Computed effects of mutations in a nanobody against a PKD domain from Hymenobacter ginkgonis

The target was the PKD domain-containing protein of Hymenobacter ginkgonis, of which the sequence shown may be one domain. The binder was a nanobody of 120 residues, numbered sequentially along the chain.

Target sequence: TTSTTLVGSATDADGTISSYTWSQVSGPNTATFSSKTVAVPTISGLAVGNYIFSLVATDNLGLASQPAQVTVSVDQVGVS
Starting nanobody sequence: QVQLQESGGGLVQAGGSLRLSCAASGSISSFIEWGWYRQAPGKQRELVAAIDSGGGTDYANSVKGRFTISRDNAANTVYLQMNSLKPEDTAVYYCNVQFPLSKLNIRIYWGQGTQVTVSS

Structures and outcomes alike are in silico predictions, ranked by a model's own judgement of the interface; nothing here was measured.

The modelled site lay along two stretches of the target, T1 to V7 near its start and Q69 to V79 at its end, with L46 close by. It was rich in valine and threonine, and D75 was its only charged residue. The nanobody met it mainly through CDR3. Backbone hydrogen bonds ran from binder residues L104, I106, I108 and W110 to target residues between T71 and G78. Among the side chains, I106 packed against V72, and I108 sat among T2, T4, V72 and V74. Q98 hydrogen-bonded to T4 and to the backbone of S3, R107 bonded to S73, and Y109 rested on D75 and V77. Framework residues Q3, L4, Q5 and Q112 covered the target's end around V77 to V79.

1. The first mutant carried I106Q, in the middle of CDR3. Its predicted affinity decreased, and the starting design remained the running best. I106 had packed against target V72 while its backbone bonded to T71 and S73. The model gave no reliable placement for Q106, so its new contacts cannot be described. A likely reason for the loss is that glutamine put a polar side chain where an oily one had faced a valine.

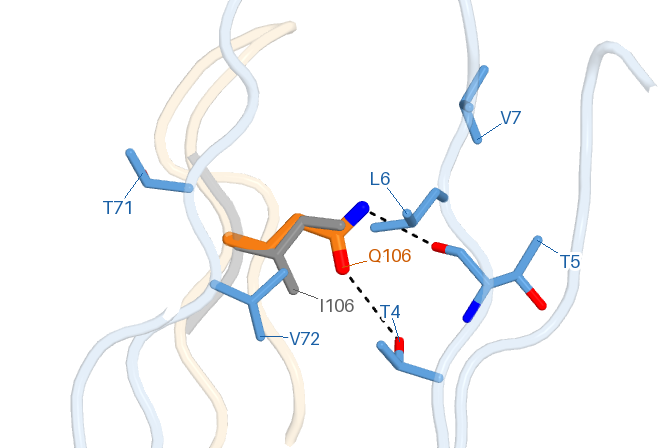
Close-up of I106Q, with the old side chain in gray, the new one in orange and target residues including T4, L6, T71 and V72 in blue. Throughout, dashed lines are the polar contacts of just the one model drawn; some don't hold up in repeat predictions, and the text doesn't count them.

2. The next mutant combined three CDR3 mutations, L104V, R107W and I108D. The modelled interaction became far weaker, and none was kept. L104 had bonded to T71 through its backbone, R107 had bonded to and packed against S73, and I108 had filled the space among T2, T4, V72 and V74. The new arrangement could not be modelled with confidence. Aspartate's charge probably suited that oily surroundings poorly, but the three effects cannot be separated.

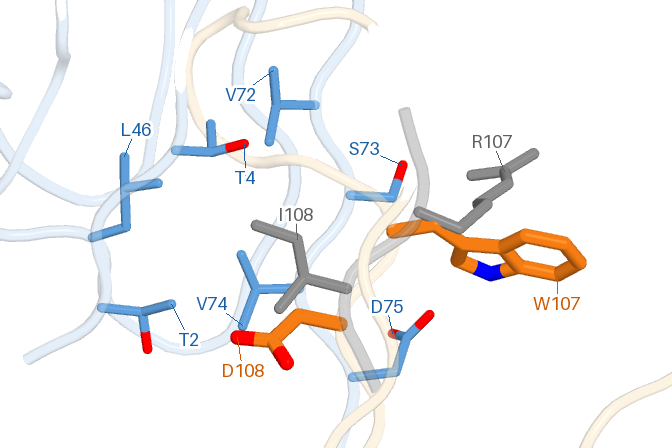
Close-up of R107W and I108D, laid onto the earlier design's pose, with target residues including T2, T4, V72, S73 and V74.

3. Q98S changed a residue at the start of CDR3. The mutant ranked lower than the running best by a plain margin in the predictions, so Q98 stayed. In the running best, the Q98 side chain hydrogen-bonded to T4 and to the backbone of S3. Serine is also polar but shorter, and may not have spanned the same distance. This remains an inference, since S98 had no dependable modelled position.

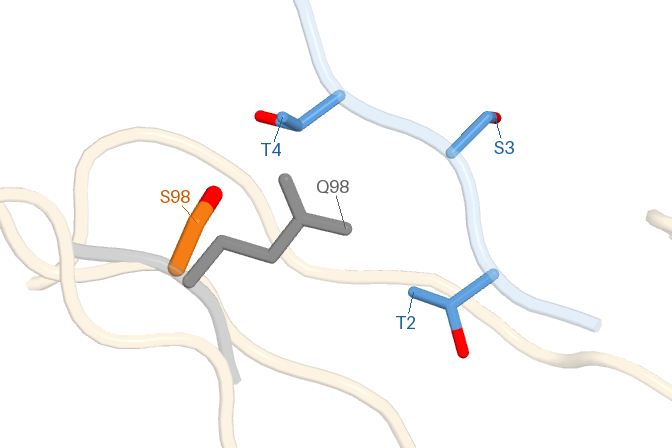
Close-up of Q98S, with target residues T2, S3 and T4.

4. N105K and I108Q were introduced together in CDR3. The predicted effect was strongly negative, and the running best was unchanged. N105 had only grazed T71, whereas I108 had packed against T2, T4, V72 and V74 and made backbone bonds to S73 and D75. Glutamine's polarity offers a plausible reason at position 108, although N105K may have contributed. The model did not settle on a pose that would show what replaced the old contacts.

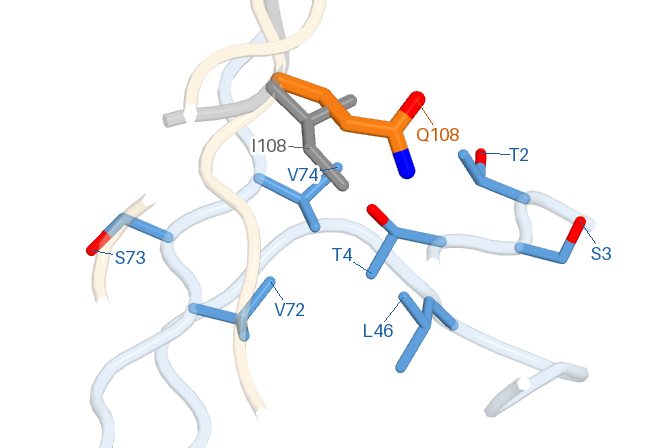
Close-up of I108Q, laid onto the earlier design's pose, with target residues including T2, T4, V72 and V74.

5. This mutant held L104F, I108L and Y109F, all in CDR3. Predicted affinity was essentially unchanged, and the mutations were not carried forward. F104 kept the backbone bond to T71, and F109 still packed against D75 and V77. L108 kept its backbone bonds and its packing on T4 and V74, but lost T2 and V72. Elsewhere, R107 exchanged its hydrogen bond to S73 for a salt bridge with D75, while Q3 and Q5 left V79. All three replacements were oily, which may be why most of the interface survived.

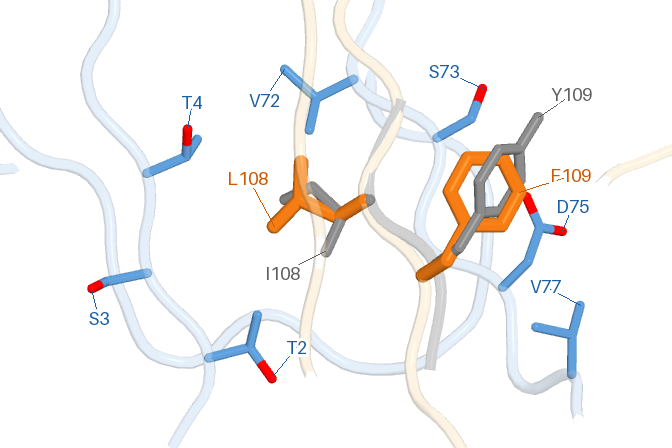
Close-up of I108L and Y109F, with target residues including T2, T4, V72, D75 and V77.

6. R107K and Y109H were placed near the end of CDR3. The mutant ranked lower in the predictions, and both original residues stayed. K107 still packed against S73 but traded R107's hydrogen bond there for a salt bridge with D75. H109 kept V77 and gained a hydrogen bond to D75, while Q3 lost its packing on V79. The added polar links to D75 apparently did not compensate for what was lost, though the pair cannot be divided.

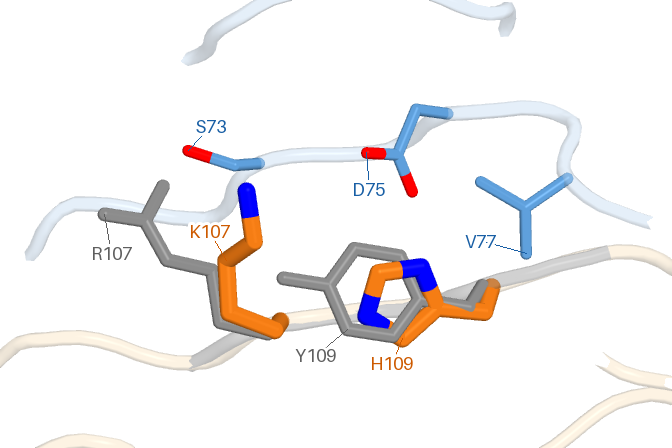
Close-up of Y109H and R107K, with target residues S73, D75 and V77.

7. Q98A, L104N and I108G were combined in another CDR3 mutant. The modelled interaction weakened greatly, leaving the running best in place. The original residues had supplied side-chain bonds to S3 and T4, a backbone bond to T71, and the packing among T2, T4, V72 and V74. Alanine cannot make glutamine's side-chain hydrogen bonds, and glycine has no side chain to pack, so a loss was to be expected. No trustworthy pose showed how much each mutation mattered.

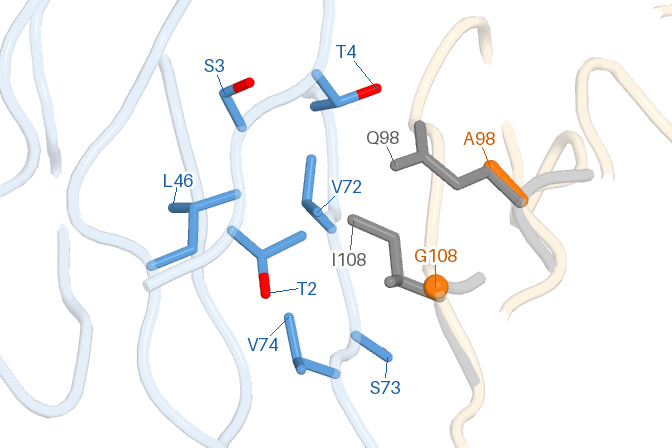
Close-up of I108G and Q98A, laid onto the earlier design's pose, with target residues including S3, T4, V72 and V74.

8. Q98G, L104N and I106T were made together. Predicted affinity decreased by a large amount, and none of the three was retained. They replaced the residue that bonded to S3 and T4, the one whose backbone met T71, and the one that packed against V72 beside its backbone bonds to T71 and S73. The likely common thread was the loss of side-chain reach and oily surface. The mutant's own contacts were too uncertain to read, and the shares remain unknown.

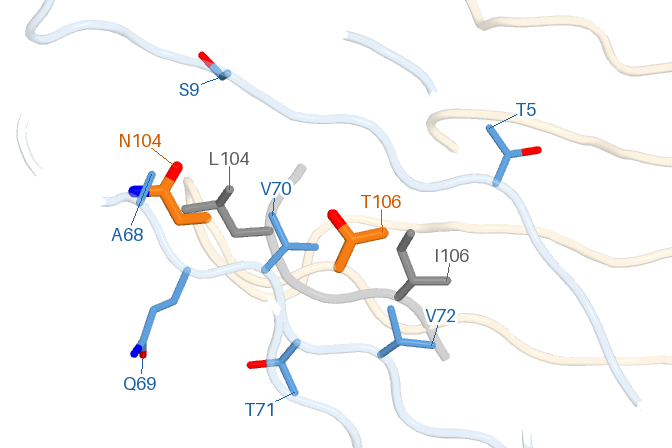
Close-up of I106T and L104N, with target residues including T5, V70, T71 and V72.

9. N105D was a single mutation in CDR3. The predicted effect was positive, and D105 entered the running best. N105 had only grazed T71, and D105 did the same. The one listed change elsewhere was a loss, as R107 gave up its hydrogen bond to S73 while still packing against it. The modelled contacts therefore do not explain the gain. The mutation swapped a neutral side chain for a negatively charged one of similar size, but the benefit of that charge was not visible.

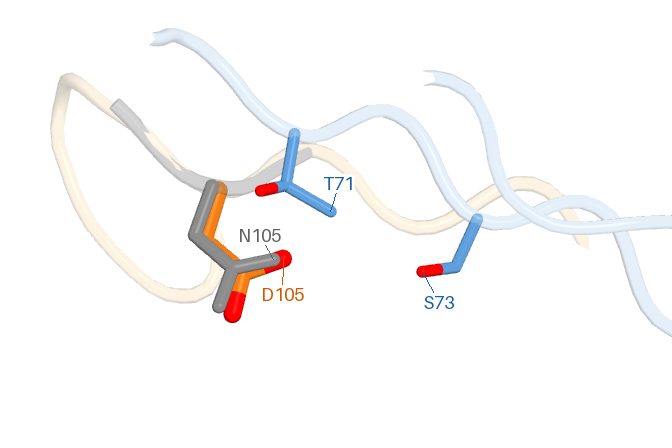
Close-up of N105D, with target residues T71 and S73.

10. Q98Y and I108S were added to the design carrying D105. The mutant ranked far lower in the predictions, and neither mutation was kept. Q98 had bonded to T4 and the backbone of S3, while I108 had packed against T2, T4, V72 and V74. Serine is small and polar, so it probably left much of the oily contact at position 108 unfilled. Y98 may also have harmed the fit, and the lack of a settled pose leaves the two entangled.

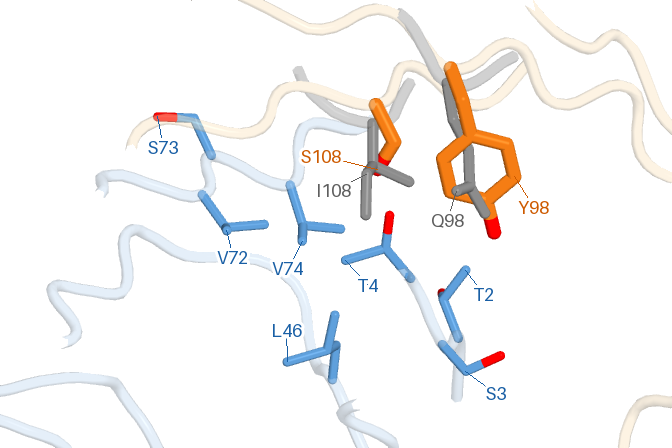
Close-up of I108S and Q98Y, laid onto the earlier design's pose, with target residues including S3, T4, V72 and V74.

11. I106V and R107K came next, side by side in CDR3. The modelled interaction became weaker, so the running best held. V106 kept the backbone bonds to T71 and S73 but lost the packing on V72, perhaps because valine is smaller than isoleucine. K107 bonded to S73 and formed a salt bridge with D75, and D105 gained hydrogen bonds to T71. L104 moved from its backbone bond with T71 to packing on V70, while L4 and Q5 lost contacts with V77 and V79. The new polar contacts did not prevent the predicted decline.

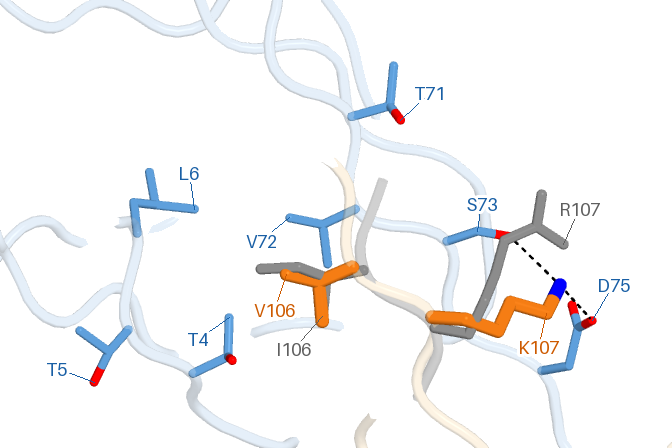
Close-up of I106V and R107K, with target residues including T4, T71, V72, S73 and D75.

12. The next mutant contained R107M, I108F and Y109H. Predicted affinity fell sharply, and all three mutations were dropped. Before them, R107 had packed against S73, I108 had nestled among T2, T4, V72 and V74, and Y109 had covered D75 and V77. Phenylalanine is oily but bulkier than isoleucine, so a poor fit at position 108 is one possible reason. The pose was not dependable enough to test this, or to rule out the neighboring mutations.

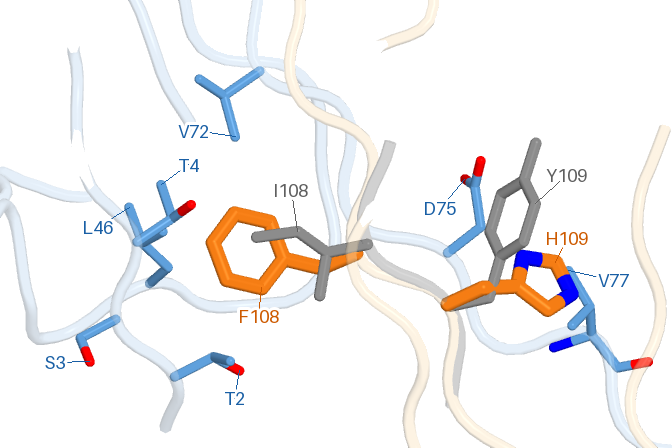
Close-up of I108F and Y109H, laid onto the earlier design's pose, with target residues including T2, T4, V72, D75 and V77.

13. I106Y and Y109K were tested together. The computed ranking hardly moved, and the running best was left as it was. Y106 kept the backbone bonds and the V72 contact, added packing on L6 and V70, and bonded to the backbone of V7. K109 formed a salt bridge with D75 but gave up V77. R107 regained its bond to S73, while L4 lost V77 and Q5 lost V79. Gains and losses seem to have balanced, though the contacts do not show which mutation did what.

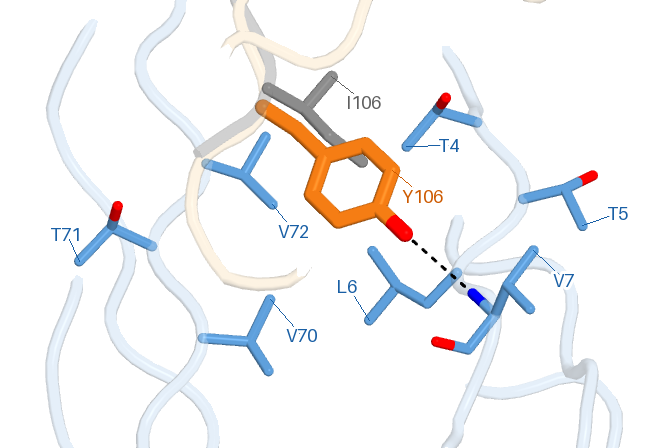
Close-up of I106Y, with target residues including L6, V7, V70, T71 and V72.

14. P100Y and L101R altered the early part of CDR3. The mutant ranked higher in the predictions, and both mutations joined D105 in the running best. Neither original residue had held a steady target contact. Y100 now brushed V7, and R101 still had no lasting partner. So slight a change in contacts does not account for the improvement, and the two mutations were never tested apart.

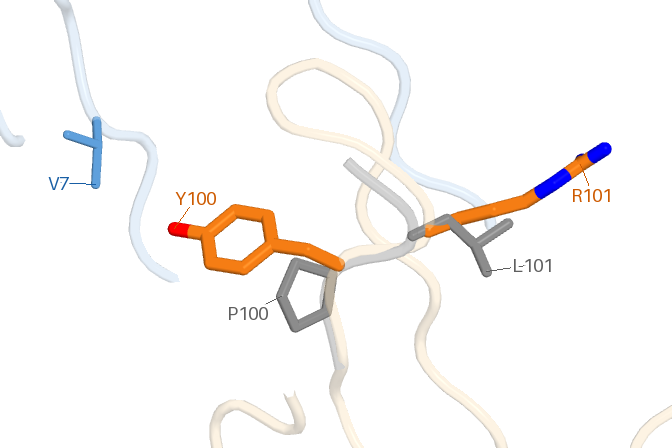
Close-up of P100Y and L101R, with target residue V7.

15. F31L in CDR1 was joined by R107S and Y109L in CDR3. The modelled interaction became stronger, and all three were carried forward. Position 31 had no steady target contact before or after. S107 touched S73 more lightly than R107 had, and L109 kept V77 but released D75. Around them, Q1 bonded to D75, Q3 to the backbone of G78, and R101 to S73, whereas W110 lost a backbone bond to G78 and Q112 its packing on V79. The smaller side chains at 107 and 109 may have made room for the new bonds, but no single mutation can be credited.

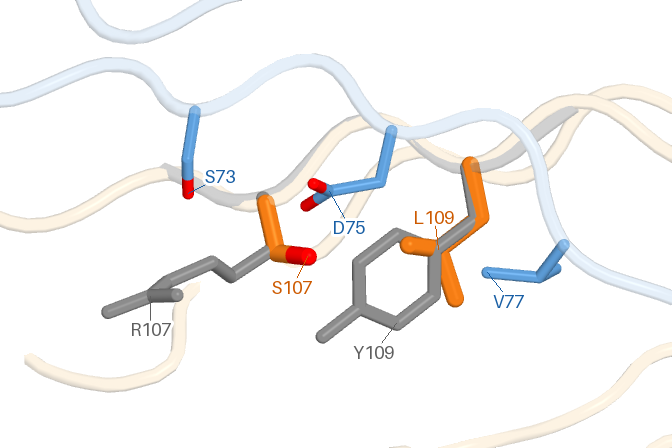
Close-up of Y109L and R107S, with target residues S73, D75 and V77.

16. R101N, D105E and I108E were combined in CDR3. The predicted effect was strongly negative, and the running best stood. By this stage R101 bonded to S73 and D105 to T71, while I108 held its place among T2, T4, V72 and V74. Glutamate would have brought a charge into that oily position, a likely handicap. The other two mutations put existing bonds at risk as well, and the uncertain pose could not divide the blame.

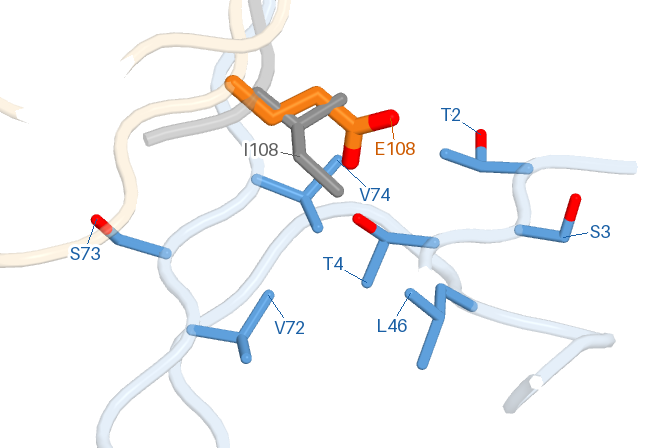
Close-up of I108E, laid onto the earlier design's pose, with target residues including T2, T4, V72 and V74.

17. I108Y tested position 108 alone. Predicted affinity decreased plainly, and isoleucine was retained. Y108 kept its backbone bonds to S73 and D75 and its packing on T4 and V74. It also reached S3 and L46 and bonded to the backbone of S3. In exchange it lost T2 and V72, and W110 lost its hydrogen bond to T2. Tyrosine's greater bulk probably disturbed a fit that isoleucine had satisfied.

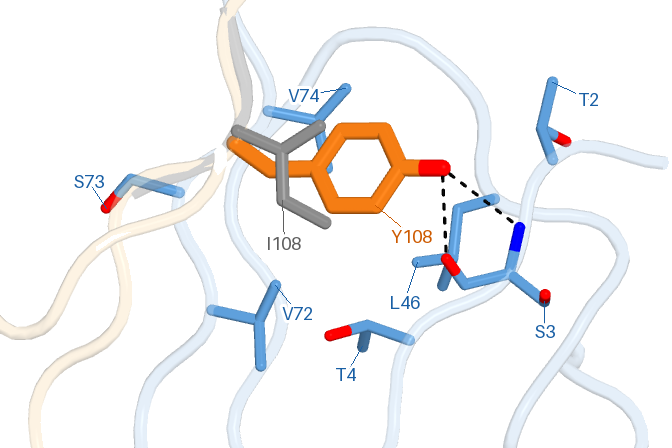
Close-up of I108Y, with target residues including S3, T4, L46, V72 and V74.

18. D105N and L109Y returned two positions to their starting residues. The mutant ranked lower in the predictions, and D105 and L109 stayed. N105 only skimmed T71, where D105 had made a hydrogen bond. Y109 regained D75 and kept V77, but Q1 lost its contacts with both, and Q3 lost its bond to the backbone of G78. The larger tyrosine may have displaced these framework contacts, although the two reversals were not separated.

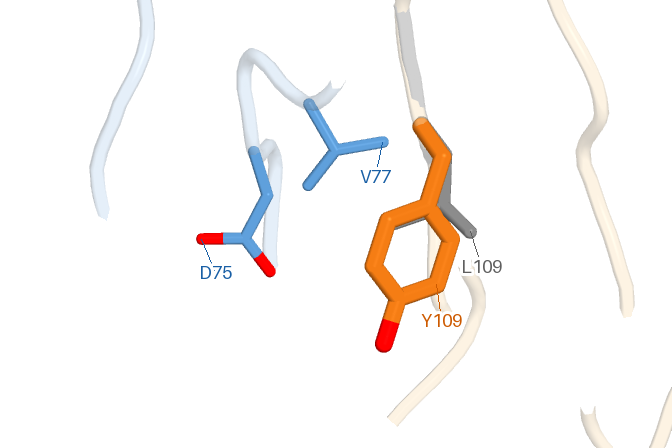
Close-up of L109Y, with target residues D75 and V77.

19. L109R was made alone at the end of CDR3. The modelled interaction weakened, and L109 remained. Arginine packed against D75 and formed a salt bridge with it, but the contact with V77 disappeared. Q1 again lost D75 and V77, and Q3 lost the backbone of G78. The new pairing of opposite charges apparently did not repay the loss of oily packing and framework bonds.

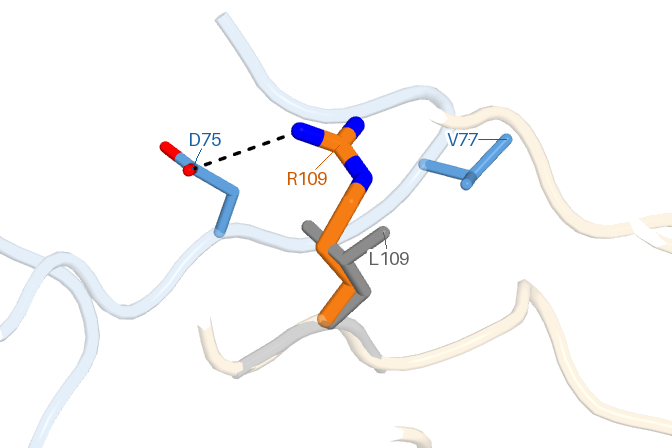
Close-up of L109R, with target residues D75 and V77.

The overall best was therefore the design reached with F31L, P100Y, L101R, N105D, R107S and Y109L. It ranked far higher than the starting design in predicted affinity, with a confidently modelled interface.

Final nanobody sequence: QVQLQESGGGLVQAGGSLRLSCAASGSISSLIEWGWYRQAPGKQRELVAAIDSGGGTDYANSVKGRFTISRDNAANTVYLQMNSLKPEDTAVYYCNVQFYRSKLDISILWGQGTQVTVSS

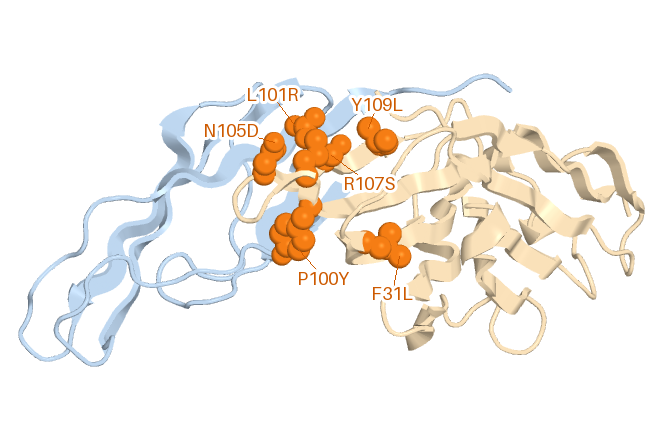
The whole final complex, with the target in pale blue, the binder in pale orange and the side chains that differ from the start as orange spheres.

What this target wants from a binder, as far as the predictions show, is a CDR3 that lines up its backbone with T71 to V77 and offers oily side chains to the valines. Position 108 carried much of this interface, and the predictions favor isoleucine there. Tyrosine alone weakened the design, and mutants with acidic, small or polar residues, or phenylalanine, fell far. Leucine appeared only in a combination that broke even. Position 106 also favors an oily side chain that reaches V72. Glutamine alone was unfavorable, while tyrosine was tolerated alongside Y109K.

At position 98, the predictions favor glutamine for its bonds to S3 and T4. Serine alone ranked lower, and alanine, glycine and tyrosine appeared only in mutants that fell far. Leucine is the safer choice at 104, where asparagine and valine occurred only in poor combinations. Aspartate is favored at 105, with direct support from the single mutation, even though its contacts at that point did not explain the gain.

The end of CDR3 calls for restraint. Leucine at 109 and serine at 107 belonged to a favorable combination in which framework residues Q1 and Q3 gained bonds to D75 and G78. Extra positive charge aimed at D75 is best avoided as a goal in itself: salt bridges there accompanied neutral or negative predictions, and arginine at 109 was unfavorable alone. Y100, R101 and L31 also came from favorable combinations, but their separate value remains unknown.